Mutating a minibinder against a DUF4351 domain-containing protein

The target is a DUF4351 domain-containing protein from Nostocales.

Target sequence: MEVLAGLRFEKDLVRQFLREDIMKESVIYQDIVQKEALKMINRQIKKRFGDVNDPLMTKIRNLSADDLEDLGEALFDFYEVADLVTWLNQKVSN

Starting binder: SEAERERREAERLKRFTKALAAKVLIEASDGGLIDDRQRRRALRELLRAIDRVETLAGAQASLIAVVPLGFIVRVGVKALRRRRRRRRRQ

A model of the two together, with the target as the first chain:
């Protein structure tokens, strides 16, 4: 009974989020999401490859939140900074 | 009044942040990153922490803290699904 009550409570919170998610099409919230994603990507890139050049950083800063998520996944398969360059060039050309 | 407007906005933001936390943890559980016990414990801790917030600035900070969690979970689920697909092909 407590487990079922807890699950209903969580679903009620998600239903509330869905109603408010429409409001989060706002530029302000999407900007926060993109900036926080960028911070996390930059931390991972610095940890794995050290500092990268400014042109490369500019390309990364201009990625959408969705593209940053894709980059986060792709990073697991990168061995060197050249892999990052290749990935970014393919993303921009599309 | 200003104080009343801030209190209403803080409560709105807390409700939204709680709902976001629940959504993110459900995504983590559905994606296989955590089990149901871990999900329930993490959610309880997050909800308790958000409930203690009393100011608009604190509510804003809570949202900013939960957003990175969402990113981590979405990336982690994608990576785990990618690994499972590659193992089946090999």

All structures and binding outcomes here are computed predictions, not measurements.

1. One would expect F71Y/R74H to bind far more weakly than the starting design, our first template. In the binder's third helix, F71 sits against target A37, M40, I41, L68 and E69, while R74 forms a salt bridge with that same E69. The variant cannot be placed reliably on the target. Tyrosine brings a hydroxyl to a mostly nonpolar patch, and histidine is shorter than arginine and usually uncharged, so either mutation could be responsible.

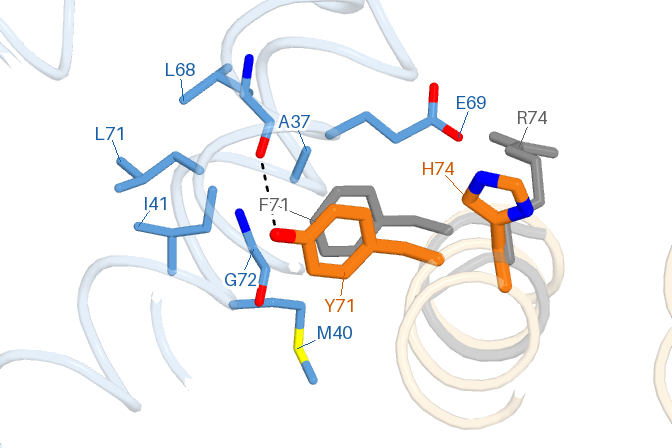
F71Y/R74H near target A37, M40, I41, L68 and E69, with old side chains gray, new ones orange and target residues blue. Each close-up shows one of several predicted models, with close polar atoms joined by dashes; the text goes by what most predictions agree on, which may be fewer bonds.

2. For R12K/I72M, the predicted verdict is roughly neutral for binding. Binder R12, in the first helix, only grazes target E20 and M23, and lysine makes no lasting contact. In the third helix, M72 rests on target M40 as isoleucine does. Binder L20 and K23 lose target F17, which hints that those contacts matter little. Neither mutation is kept.

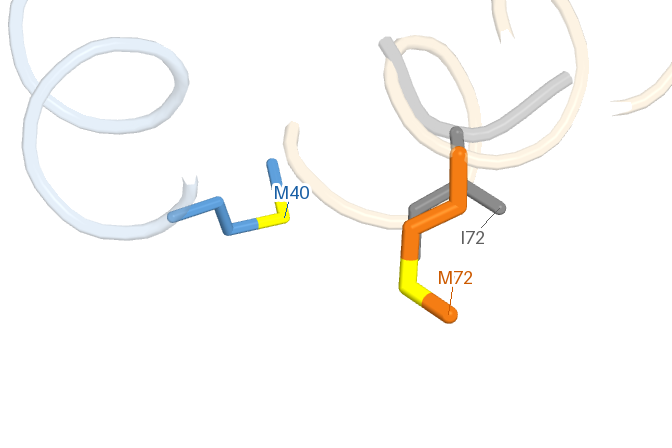
I72M beside target M40.

3. With F71L, the binder's predicted hold on the target loosens. No dependable bound arrangement emerges to show what leucine does. It is still hydrophobic, so the likely lesson is that the target patch around A37, M40, I41 and L68 also needs the size and flat shape of the phenyl ring.

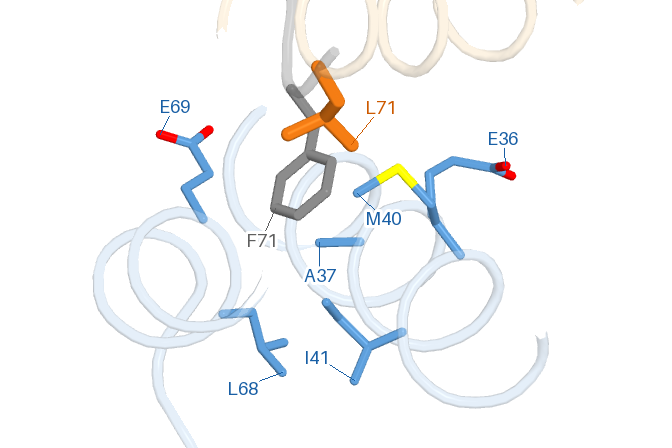
F71L among target E36, A37, M40, I41, L68 and E69.

4. My guess from the prediction is that D30E strengthens binding. Binder D30, in the first helix, has no stable partner, whereas glutamate, one methylene longer, just reaches target K11. Binder I26 and R39 also gain packing against target E10, while binder F16 loses target E20. The benefit may come from bringing a negative charge toward the lysine, or from the nearby adjustments. This variant becomes the template.

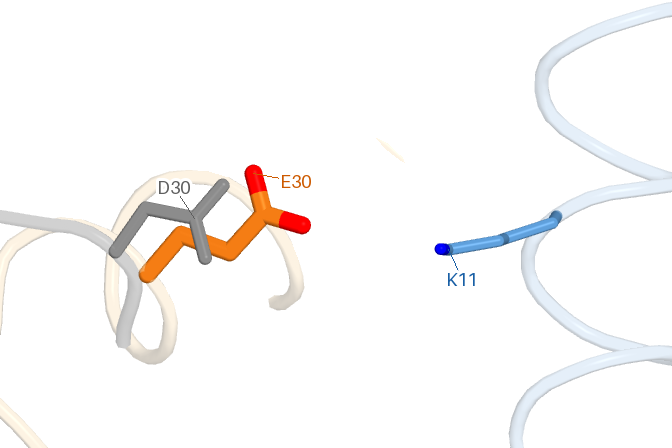
D30E with target K11.

5. The R83N variant is expected to bind more weakly than the template. Binder R83, late in the third helix, brushes target F76, and asparagine loses even that. So light a contact hardly explains the result, though asparagine's poorer fit to helices may contribute. R83 stays.

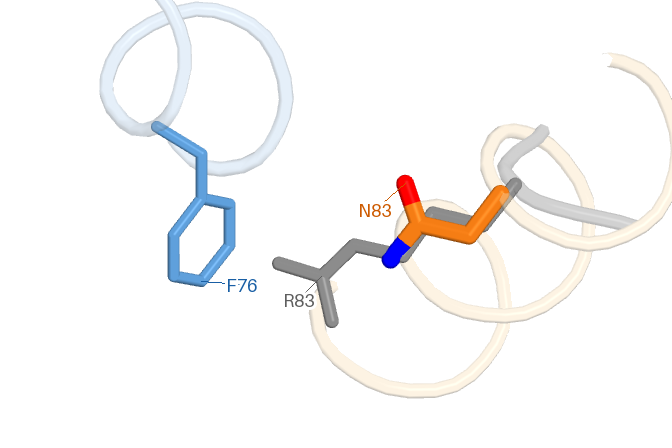
R83N with target F76.

6. R15Q/L43F comes out about neutral for predicted binding. In the binder's first helix, R15 gives up a salt bridge with target E20, and glutamine only skims target L13. In the second helix, F43 keeps leucine's contact with target E10 and adds target F9. Binder A19 gains packing with target L13, while binder R39 loses its packing with E10. Gains and losses may cancel, and the template is unchanged.

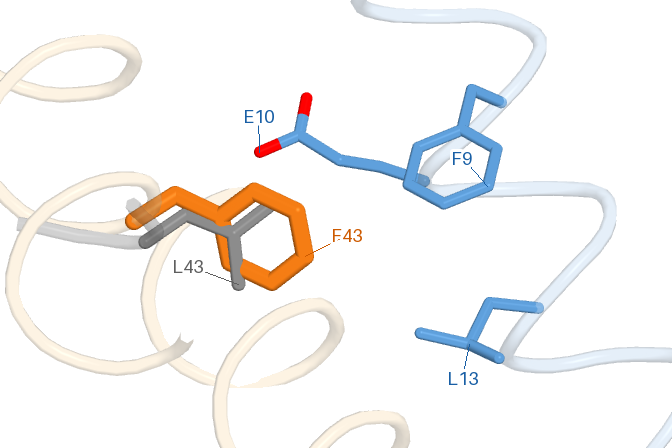
L43F near target F9, E10 and L13.

7. With V67G/A79V, both in the third helix, the modelled grip slackens. Binder V67 nestles against target I32, V33 and E36, while glycine makes only glancing contact with target Y29 and I32. Binder V79 keeps target F76 and adds E73, and binder L63 settles against target I32, but these gains do not compensate. I suspect the glycine, which removes a packing side chain and tends to weaken helices, although it is not tested alone.

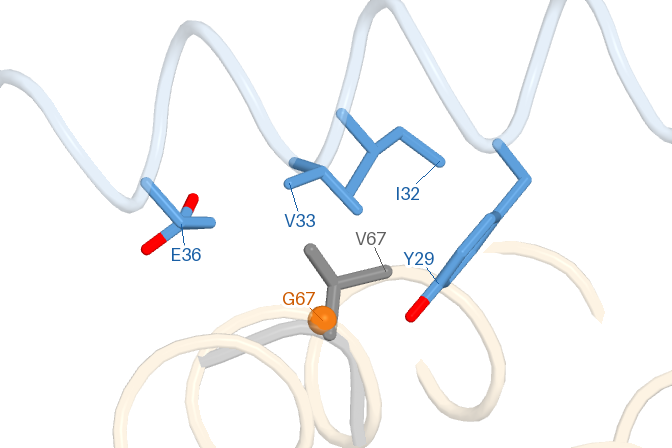
V67G near target Y29, I32, V33 and E36.

8. My reading of the prediction is that I72F weakens binding. Both side chains lie against target M40, so the ring gains no new partner, and binder R39 loses its packing with target E10. Since methionine is tolerated in variant 2, the position may accept an aliphatic or flexible chain more easily than a rigid ring.

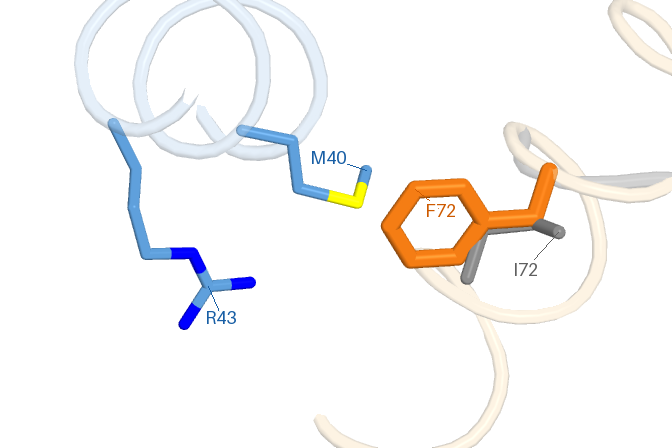
I72F near target M40 and R43, with the old binder overlaid on the new pose.

9. One would expect F71R to bind far more weakly than the template. Once again, replacing binder F71 leaves no trustworthy model of the complex. Putting a charge against target A37, M40, I41 and L68 is probably costly, even with target E69 nearby. Together with F71L, this suggests a site that wants both nonpolar character and an aromatic shape.

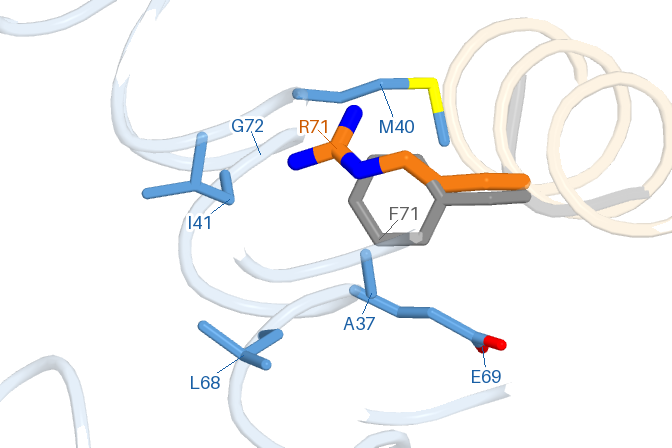
F71R overlaid on the earlier design's pose, near target A37, M40, I41, L68 and E69.

10. The computed verdict on L20F/R39F is destabilizing for binding. Binder L20, in the first helix, leans on target F17, whereas F20 only grazes target V33. In the second helix, F39 trades arginine's salt bridge with target E10 for packing against target L7 and K11. Binder I26 moves from target E10 to V14, binder S29 hydrogen-bonds to K11, and binder E30 pairs with target R15. Meanwhile binder L43 loses E10, and binder V67 loses target I32. The new contacts apparently do not repay the lost ones, and neither mutation can be singled out.

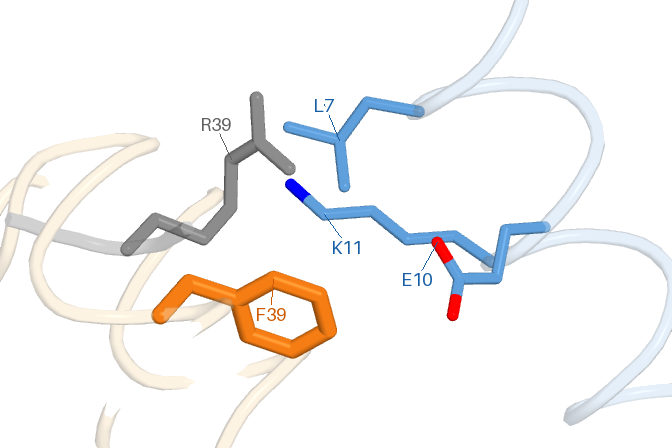
R39F near target L7, E10 and K11.

11. With D35S/A79Y, the predicted hold tightens. Binder position 35 lies in a loop and has no lasting target contact before or after. Binder Y79 meets target F76 as alanine does, but offers a whole aromatic ring in place of a methyl group. That is the more visible explanation, though removing a charge from the loop could help indirectly. Both mutations join the template.

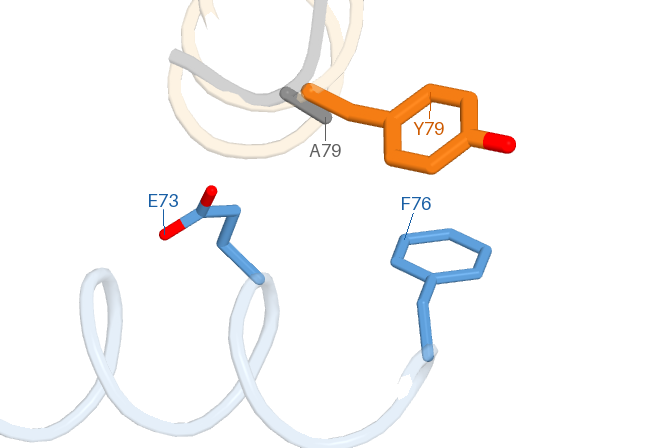
A79Y near target E73 and F76.

12. Going by the prediction, I would say T55N weakens binding. Neither residue at this binder loop position engages the target steadily, so the contacts offer no explanation. An effect on the loop's own shape is possible. T55 stays.

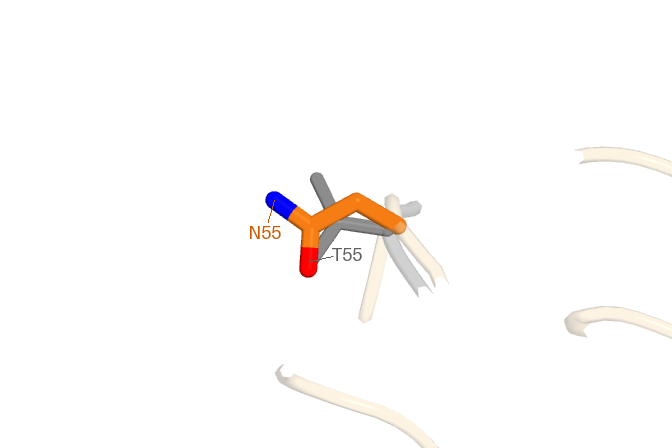
T55N, with the old binder overlaid on the new pose and no target residue close enough to draw.

13. L63A/R74E, both in the third helix, is expected to bind far more weakly than the template. Binder L63 lightly touches target Y29 and I32, and binder R74 pairs with target E69. The variant has no reliable placement. Reversing the charge would replace that salt bridge with repulsion, a plausible cause, but the loss of leucine may matter too.

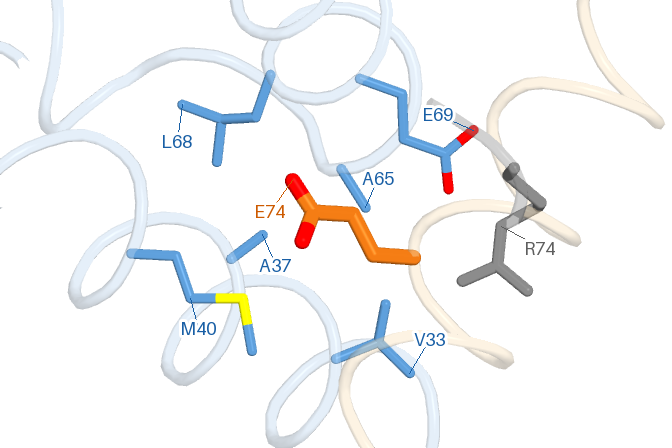
R74E overlaid on the earlier design's pose, near target A37, M40, A65, L68 and E69.

14. For I26L/P68R, the predicted verdict is stabilizing for binding. Binder I26 contacts target E10 and K11, and leucine lets both go. In the third helix, R68 keeps proline's contact with target M40 and adds packing and a salt bridge with target E36, despite lying near the positive target K39. The binder shifts, bringing its I64 against E36 and breaking the bridge between its R39 and target E10. The new charge pair and the removal of a helical proline could both help, though I26L is not separated from them. Both mutations are carried forward.

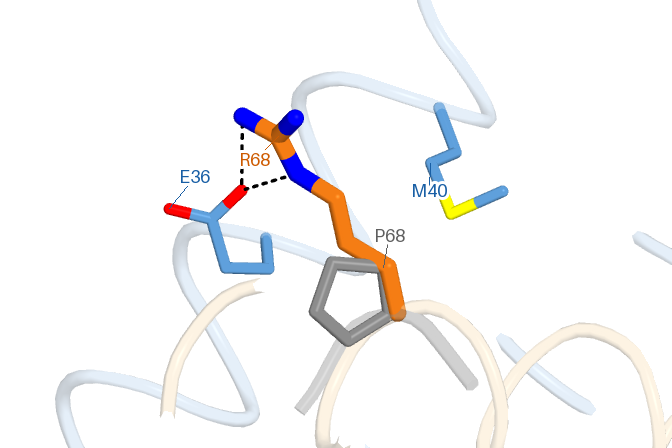
P68R with target E36 and M40.

15. With L63H/I64A, the modelled hold loosens greatly. Binder H63 actually meets target I32 more fully than leucine does, and binder A64 still touches target E36. However, the binder repositions and its V75 loses target E73. These contacts do not readily account for so large a drop. Reduced hydrophobic bulk on this part of the third helix may unsettle how it sits.

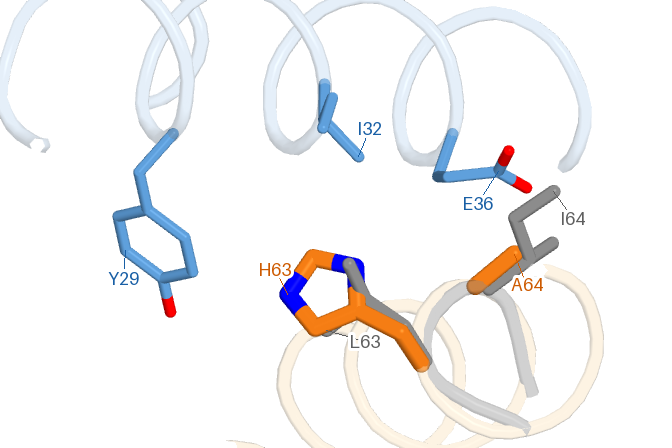
L63H/I64A near target Y29, I32 and E36, with the old binder overlaid on the new pose.

16. My expectation is that R68M weakens binding. Binder M68 retains target M40 but loses both the packing and the salt bridge with target E36, and the binder shifts. Methionine is long and suits helices, so this single mutation suggests that arginine offers more than the absence of proline, probably through its charged tip. R68 stays.

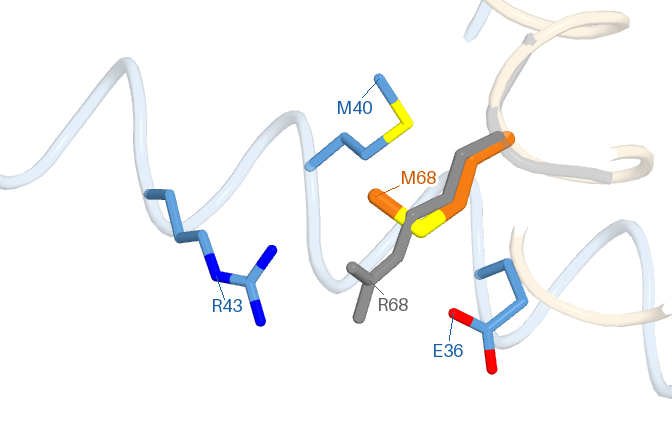
R68M near target E36, M40 and R43, with the old binder overlaid on the new pose.

17. One would expect E54D/S62A to bind about as tightly as the template. Neither binder position, 54 in a loop or 62 in the third helix, holds a target contact before or after. The binder moves, and its A22, K23 and R39 regain target L13, F17 and E10 respectively, the last as a salt bridge. This again suggests that those contacts count for little. The mutations are not kept.

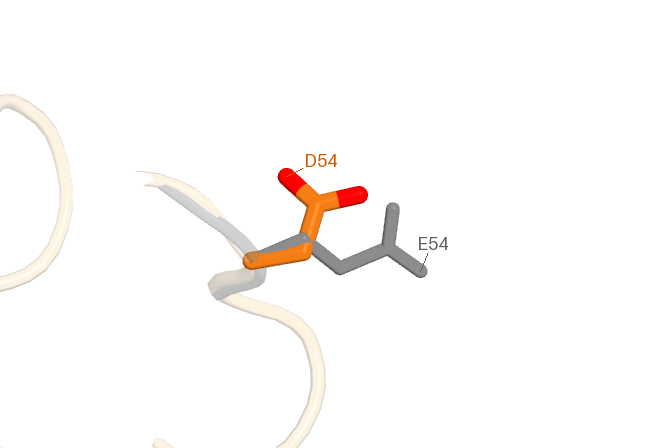
E54D, with the old binder overlaid on the new pose and no target residue within drawing range.

The best design overall is variant 14, which carries I26L/D30E/D35S/P68R/A79Y and is predicted to bind far better than the start, with a confidently modelled interface.

Final binder: SEAERERREAERLKRFTKALAAKVLLEASEGGLISDRQRRRALRELLRAIDRVETLAGAQASLIAVVRLGFIVRVGVKYLRRRRRRRRRQ

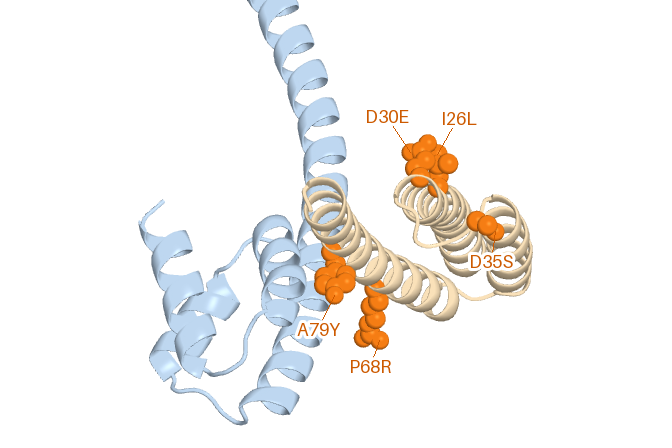
The whole final complex, with the target pale blue, the binder pale orange and side chains that differ from the start as orange spheres.

The predictions favor a binder whose third helix carries the interface, with a nonpolar center. Keep phenylalanine at binder position 71 for the target patch of A37, M40, I41 and L68. Around it, binder V67 covers target I32 and V33, isoleucine or perhaps methionine at 72 meets target M40, and binder V75 lies over target G72. Tyrosine at 79 appears to suit target F76, although it is only tested alongside D35S.

They also favor long, positive side chains facing the target's acidic residues: binder R68 with target E36, R74 with E69, K78 with D70, R82 with E73 and D77, and R86 with D77. Of these, only R68 is tested by a single mutation. The first two helices seem less fixed in their partners. Glutamate at binder position 30 helps when introduced, but in the final model the first helix engages through R12 on target E25, and through F16 and L20 on target Y29.

On the binder, the predictions disfavor leucine or arginine at 71, phenylalanine at 72, methionine at 68, and asparagine at 55 or 83. With less certainty, because the mutations come in pairs, they also argue against tyrosine at 71, glycine at 67, removing the positive charge at 74, stripping hydrophobic bulk from 63 and 64, and phenylalanines at 20 and 39.